# Shaping a minibinder around a loop of a beta flower protein

How do you hold on to a loop? It can present greasy side chains, charges and bare backbone within a few residues of one another, and any polar group that a partner buries needs a replacement for the water it loses. That is our problem here. The site is made of loops on a 4-fold beta flower domain-containing protein from Cytophagales, and the partner is an 89-residue minibinder.

Here is the target: MNRIVFTLLMLLGVGYFATTQAQSEKEKTIFDKNGEARGYLAEDNNIYLFTGEAVAYLTNSRQTNFKNVFGMNGDHLGWYTDGIFFNHQQKVVGFFEDAPNVTAQASLLIPDKYPKQPVFRRMAKPAPLKILTKPFGIFKWSSLEAFLRSGMR

And here is the starting binder: MKEYEFRQQKSPPLKELLEKNKVFPEIMREKLDDIEATIKIKEDKENDRYIITVTFKDDKKLSPREEKRLAYRILRRFFRRLERRARRQ

Predicted complex (target, then binder):
Amino acid sequence: MNRIVFTLLMLLGVGYFATTQAQSEKEKTIFDKNGEARGYLAEDNNIYLFTGEAVAYLTNSRQTNFKNVFGMNGDHLGWYTDGIFFNHQQKVVGFFEDAPNVTAQASLLIPDKYPKQPVFRRMAKPAPLKILTKPFGIFKWSSLEAFLRSGMR
Amino acid sequence: MKEYEFRQQKSPPLKELLEKNKVFPEIMREKLDDIEATIKIKEDKENDRYIITVTFKDDKKLSPREEKRLAYRILRRFFRRLERRARRQ
């Protein structure tokens, strides 16, 4: 009676593909000023390098639409809002493809993802007390690679 | 002659770009800073991804890490050209 086992494997396979595809579609690539993919935001609010290493994470803020970006080392790195990431100098470091008002073009050349490594967040340091406005108009940019590296344990 | 492999995610826009430019099965060339490389793109159906191989013709006095970075820069230049060409059509 191999048909029952075969049918069960097909159902499990379909469920696996659907779950994997849904997670992949919800994971958002973060592009730098040159449109190069440097990492991605997953549904667990962690930011991963394509090597599978988590380097940062988002937390809610009491400020409207802003989320805090903390490194895995606990340092506050900057903020996220409206599809853009910006640092403490109010420079944009990265964007999602669907971000409004970003003139940089996201590359279609996106590295494949290695399996995610275990995540371990150090205790977060206090977020800055200074309230910044989000960048607007013609953006001033800073390095996404350096931004993400500064959050690494 | 050294080869550098890059595994790339599939996406519908990328598939369309590669098909429109007739990238498969052709070997393409790209040049950066007087360094010439060939680019070959294969579909890896088993793992649902593209495999891109960048091959340098000439010897270089670069470390493997530096060479791989150069290969990726060349690949980016090539793709930016394809993307610009596709937008004009």

The structures and effects on binding are presumably reasonable guesses from a prediction model, and none has been measured. Each trial makes one change to the binder and is compared with the parent sequence, meaning the best design up to that point.

## Around the target's Leu108 and Leu109

We begin in the binder's first helix with P13A, which is computed to be favorable. Proline only grazes the target's Leu108, whereas alanine settles against it. Perhaps removing the rigid ring lets this part of the helix meet the leucine more comfortably. Ala13 is carried forward.

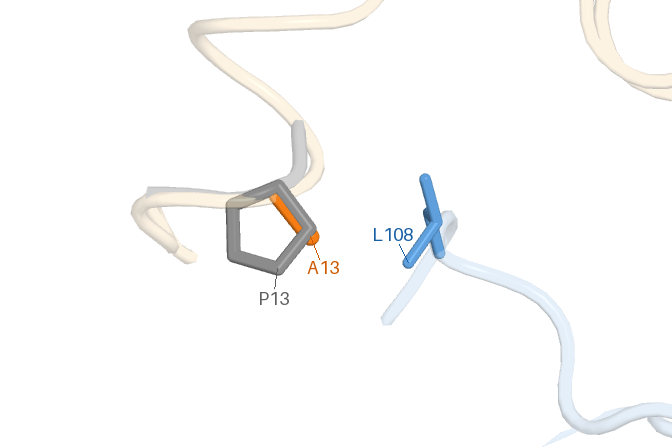
P13A beside the target's Leu108, with the old side chain in gray, the new one in orange and target residues in blue. These views use one predicted model apiece and draw its polar contacts as dashes; only those that persist from model to model count as bonds in the text.

With E83S, in the second helix, the modelled interface deteriorates. Glutamate brushes the target's Ser107 and Leu108, but serine reaches only Leu108. Elsewhere, binder Leu17 loses its packing against Leu108, and binder Arg87 loses a hydrogen bond to target Gln105, so the longer side chain may help seat both helices. We keep Glu83.

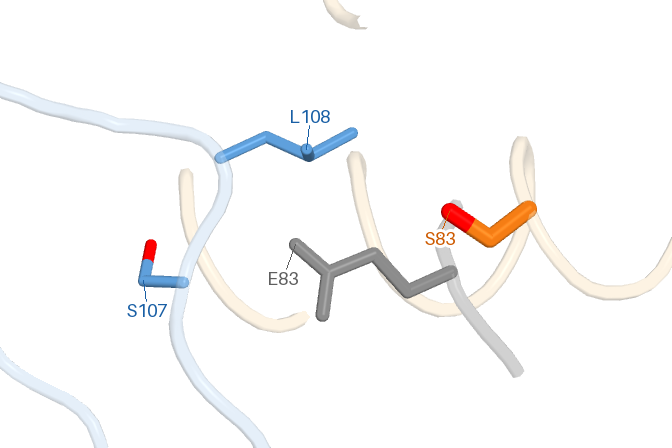
E83S with the target's Ser107 and Leu108.

Next comes Q8F, on the first strand, and it is expected to enhance affinity. Glutamine lies against the target's Leu109 and hydrogen bonds to the backbone of Ile110. Phenylalanine gives up that bond but covers Leu109, Ile110 and Pro111. All three are nonpolar, so burying them plausibly repays the loss. Phe8 joins the parent sequence.

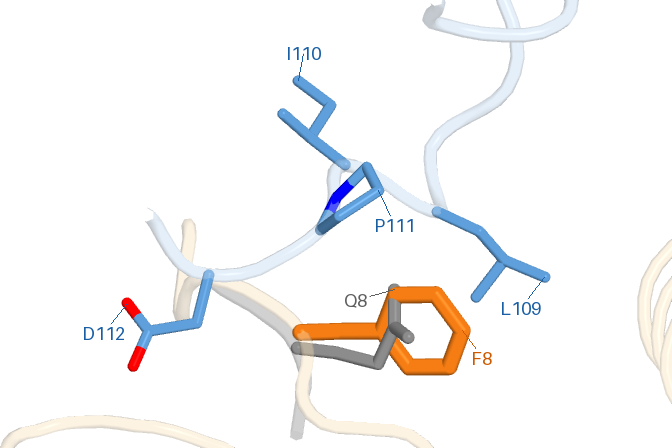
Q8F with the target's Leu109, Ile110, Pro111 and Asp112.

Back in the first helix, L14M comes out about level by the score. Leucine skims the target's Leu108, and methionine skims both Leu108 and Leu109. Such a light extra contact seems to count for little, and Leu14 stays.

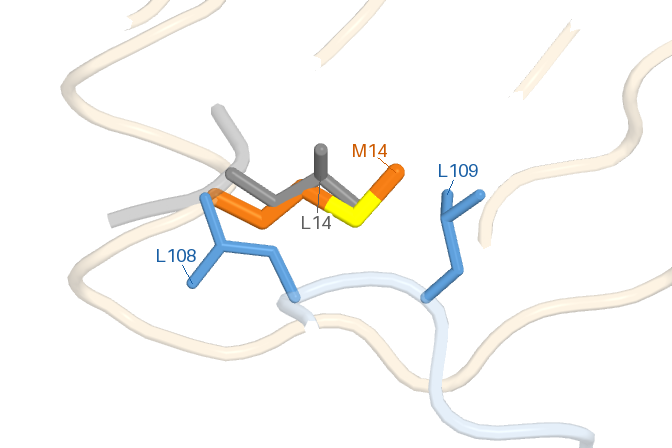
L14M near the target's Leu108 and Leu109.

## The paired strand and the periphery

Q9P, on the first strand, is computed to be strongly unfavorable. The binder's Gln9 makes a backbone-to-backbone hydrogen bond with the target's Ile110, rests against that residue, and hydrogen bonds to the backbone of Pro111. The proline variant cannot be placed reliably, so we have no new contacts to inspect. Proline lacks both a backbone NH and glutamine's side-chain amide, and either loss could matter. Gln9 is retained.

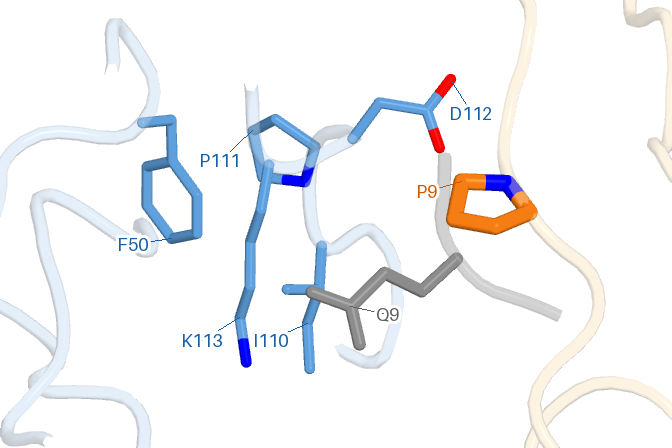
Q9P with the target's Phe50 and Ile110 through Lys113.

One residue back, F8M is expected to leave affinity much as it is. Of the target's Leu109, Ile110 and Pro111, methionine keeps only Leu109, while the binder's Ala13 gains packing against target Leu108. These shifts may offset each other. We continue with phenylalanine.

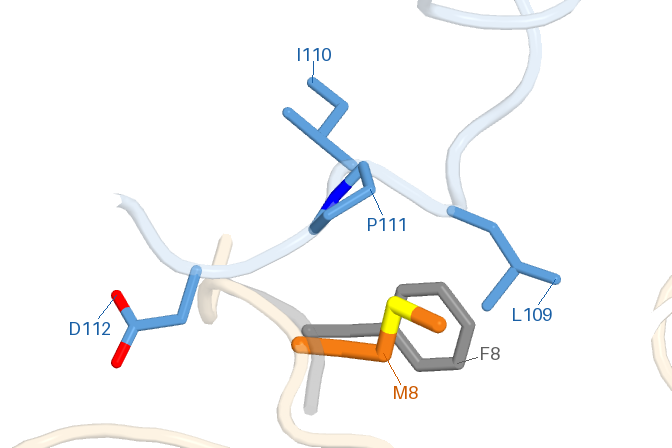
F8M alongside target residues Leu109 through Asp112.

Now take Q89R, at the binder's C terminus: the modelled interface is essentially unchanged. Neither glutamine nor arginine makes a lasting contact with the target, so the added charge apparently has nothing to work with. The change is not adopted.

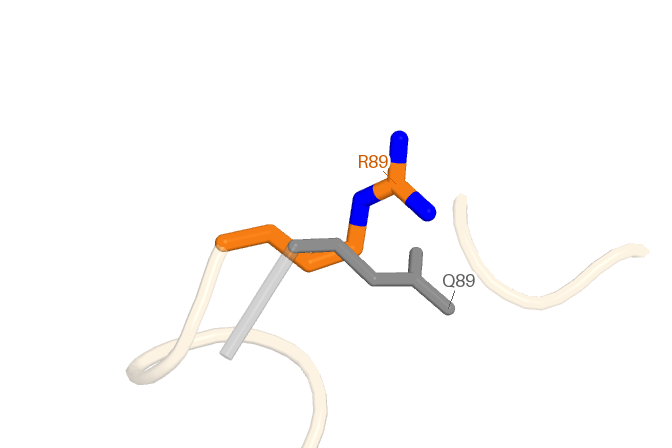
Q89R, with no target residue near enough to be drawn.

S11T, in the loop between the first strand and the first helix, is superior by the score. Serine has no consistent target contact, while threonine just reaches the target's Ile110. Farther away, binder Glu83 now nestles against target Leu108. Threonine's extra methyl group may add a little burial, or its branching may steady the loop, though so faint a contact cannot settle the question. Thr11 goes into the parent sequence.

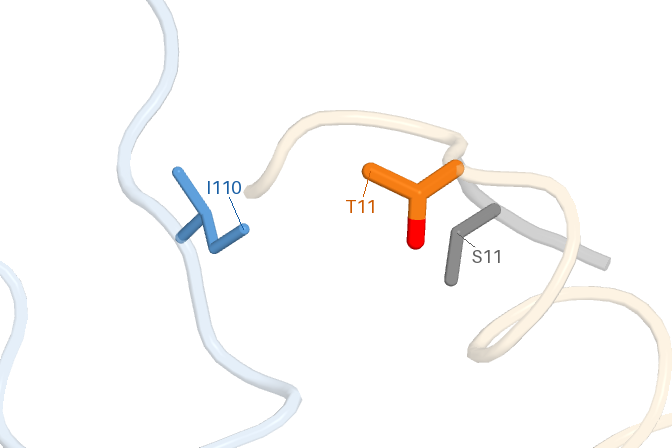
S11T next to the target's Ile110.

In the helix just beyond, L14I is computed to be roughly neutral. Like methionine, isoleucine keeps a glancing contact with the target's Leu108 and adds another with Leu109. Aliphatic side chains of about this size look interchangeable here, and leucine remains.

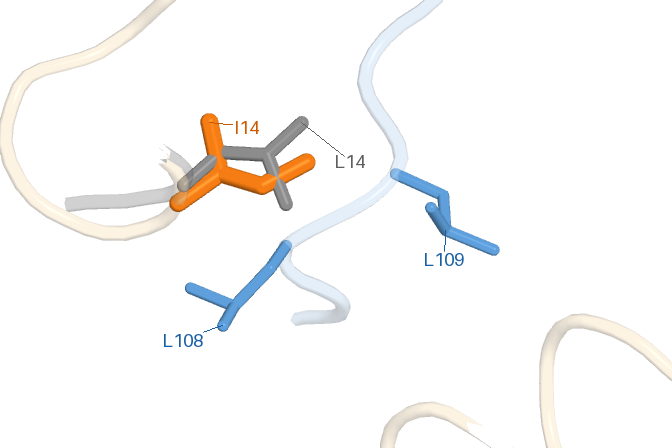
L14I with the target's Leu108 and Leu109.

Q9P comes up again, now with Thr11 present, and is expected to reduce affinity sharply. Glutamine's bonds to the target's Ile110 and Pro111 are in place in the parent sequence, but the variant once more yields no trustworthy arrangement of the complex. The altered loop evidently cannot compensate, and the change is set aside.

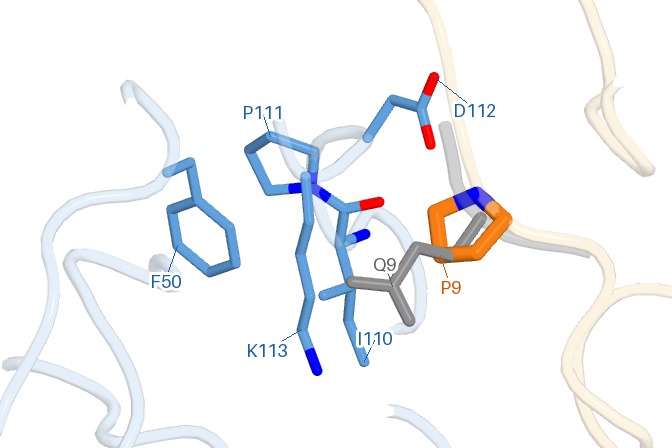
Q9P laid onto the pose of the parent sequence, with the target's Phe50 and Ile110 through Lys113.

With Q9W at the same position, the modelled interface deteriorates severely. Here too, glutamine's well-defined contacts give way to an uncertain placement. Tryptophan does have a backbone NH, so that group alone is not enough. Its large ring may simply be unable to fit where glutamine meets the target's backbone. We stay with Gln9.

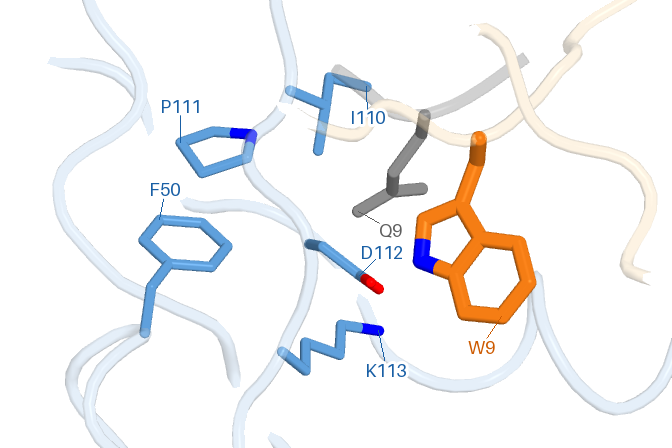
Q9W among the target's Phe50, Ile110, Pro111, Asp112 and Lys113.

## The helices and the target's Asn34 and Glu36

L14Y, in the first helix, is far inferior by the score. Leucine's light touch on the target's Leu108 becomes firm contact between tyrosine and Leu109, and the second helix rearranges its contacts. Binder Tyr72 comes off target Glu36, and binder Arg76 leans on Glu36 while losing its hydrogen bond to the backbone of target Asn34. Binder Glu83 also gains a bond to the Leu108 backbone.

So new contacts do not guarantee a better design. Since methionine and isoleucine are tolerated, my reading is that the bulky, rigid ring disturbs the neighboring helix. Leu14 is kept.

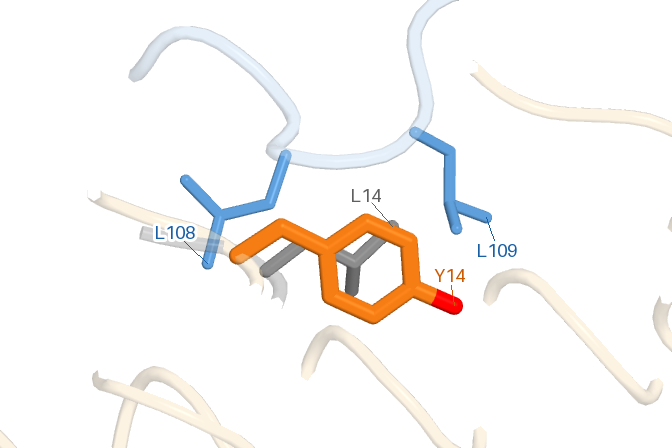
L14Y beside the target's Leu108 and Leu109.

On the second helix itself, R76K is expected to make little difference to affinity. Arginine forms a salt bridge with the target's Glu36, bonds to the Asn34 backbone and lies against Ser107. Lysine preserves only the salt bridge, while binder Tyr72 picks up a hydrogen bond to Glu36. The charge may be what matters most, or the new bond may cover the losses. Arg76 stays.

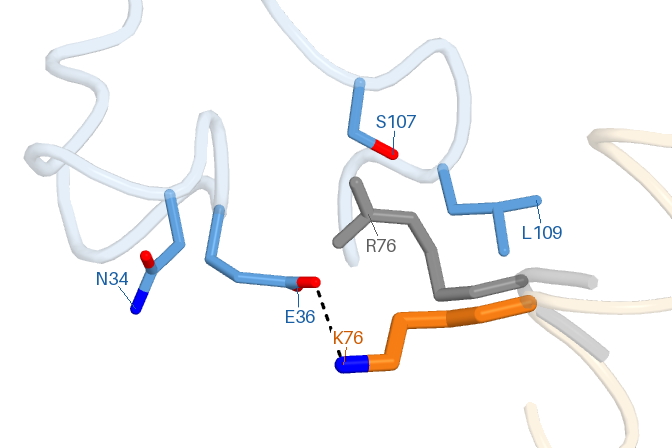
R76K with the target's Asn34, Glu36, Ser107 and Leu109.

## Along the target loop from Leu108 to Asp112

Returning to the first strand, Q9S is computed to be highly unfavorable. Notice that serine keeps both hydrogen bonds, to the backbones of the target's Ile110 and Pro111. What disappears is the packing against Ile110. Taken with proline and tryptophan, this suggests that the position needs glutamine's particular reach and shape as well as its bonding. Gln9 remains.

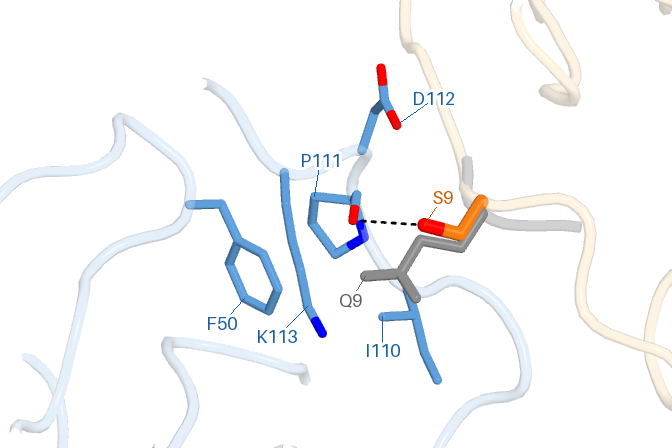
Q9S with the target's Phe50 and Ile110 through Lys113.

On the fourth strand, R49T leaves the modelled interface about as good as before. Arginine's salt bridge with the target's Asp112 is replaced by simple contact between threonine and that aspartate. Salt bridges often yield little net energy once the cost of shedding water is paid, which may be the case here. The parent sequence keeps Arg49.

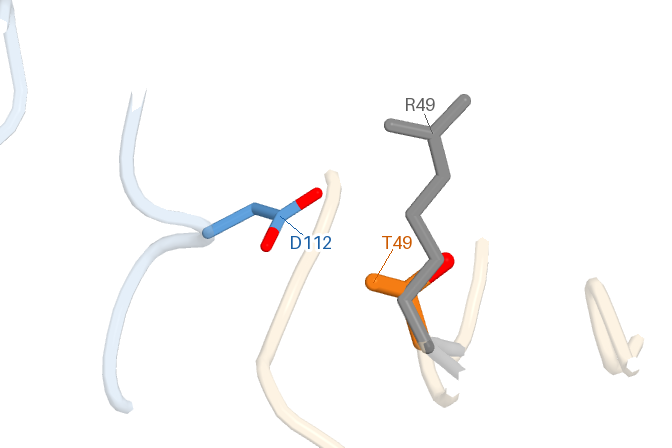
R49T beside the target's Asp112.

R49Y, at the same spot, is expected to reduce affinity. Tyrosine also trades the salt bridge for packing against the target's Asp112, so the contacts do not explain why it differs from threonine. A large aromatic ring may be an awkward neighbor for the carboxylate. It is not carried forward.

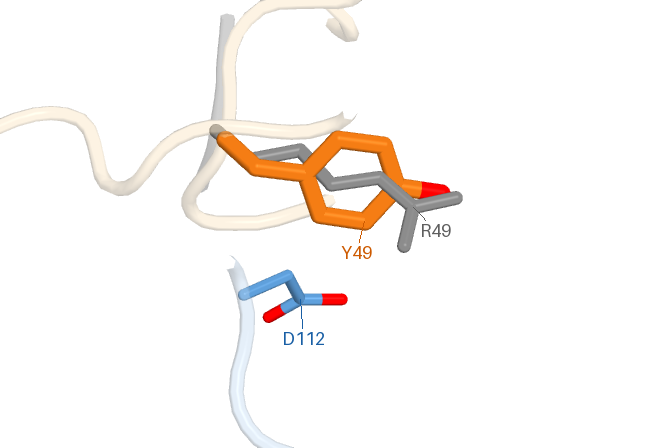
R49Y with the target's Asp112.

In the first helix, L17D is inferior by the score. Both leucine and aspartate sit against the target's Leu108, but the chemistry is very different. A carboxylate pressed onto a hydrocarbon loses water and gains no polar partner, which probably accounts for the result. We keep Leu17.

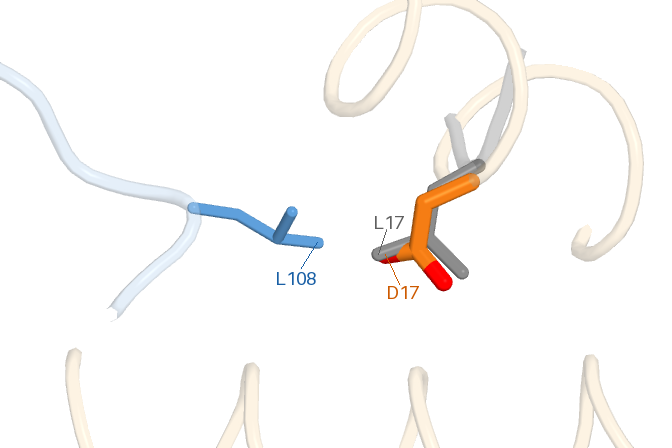
L17D next to the target's Leu108.

R49H, back on the fourth strand, is computed to be neither favorable nor unfavorable. Histidine rests against the target's Asp112 in place of the salt bridge, and binder Arg7 gains packing against the same residue. Like threonine, histidine is polar and smaller than tyrosine, which may be why it is tolerated. Arg49 stays in place.

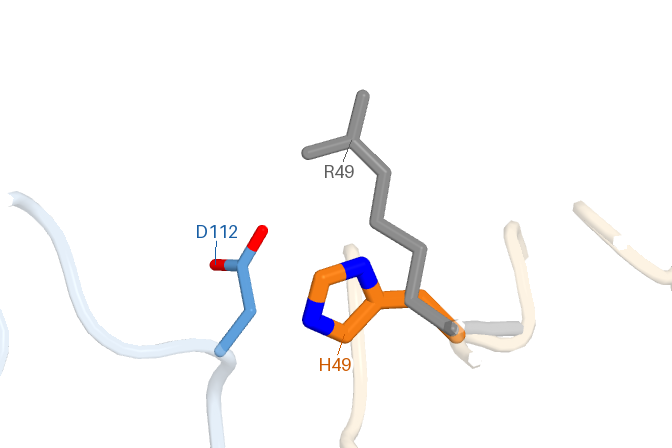
R49H near the target's Asp112.

## The interface as a whole

The best design of the series is P13A+Q8F+S11T. It is far superior to the start by the score, and its interface is predicted with confidence.

Its sequence is: MKEYEFRFQKTPALKELLEKNKVFPEIMREKLDDIEATIKIKEDKENDRYIITVTFKDDKKLSPREEKRLAYRILRRFFRRLERRARRQ

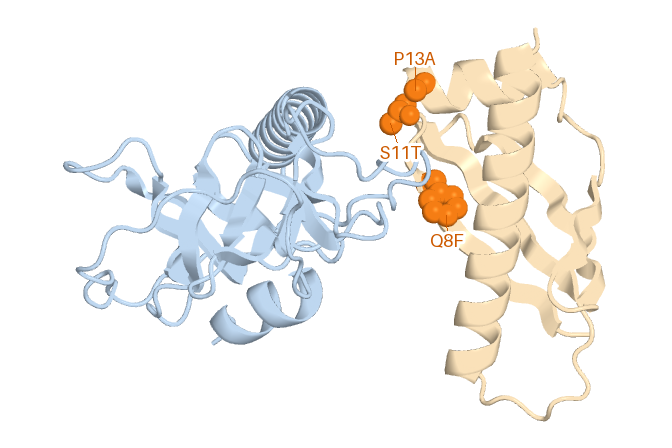
The whole final complex, with the target in pale blue, the binder in pale orange and the side chains changed by P13A+Q8F+S11T as orange spheres.

So what does this target want from a binder? The predictions favor a strand that pairs with its loop, through backbone hydrogen bonds from binder Arg7 to target Asp112 and from binder Gln9 to target Ile110. Position 9 is the most demanding of those tested: it calls for glutamine, and proline, tryptophan and serine are all heavily penalized. Next door, position 8 favors a hydrophobic side chain over the target's Leu109, with phenylalanine and methionine about equal.

Around that strand, the predictions favor nonpolar cover for the target's two leucines. Binder Leu17 meets Leu108, helped by the long side chain of Glu83, while binder Leu75 and Phe79, neither of which is varied here, meet Leu109. At the binder's margins, threonine is preferred at 11, alanine at 13 and a medium-sized aliphatic residue at 14.

As for the target's acids, Glu36 pairs with either arginine or lysine at binder position 76, with binder Tyr72 alongside. Asp112 appears not to need a salt bridge, and accepts arginine, threonine or histidine at binder position 49. Beyond replacing Gln9, the binder changes that the predictions advise against are tyrosine at 14 or 49, aspartate at 17 and serine at 83.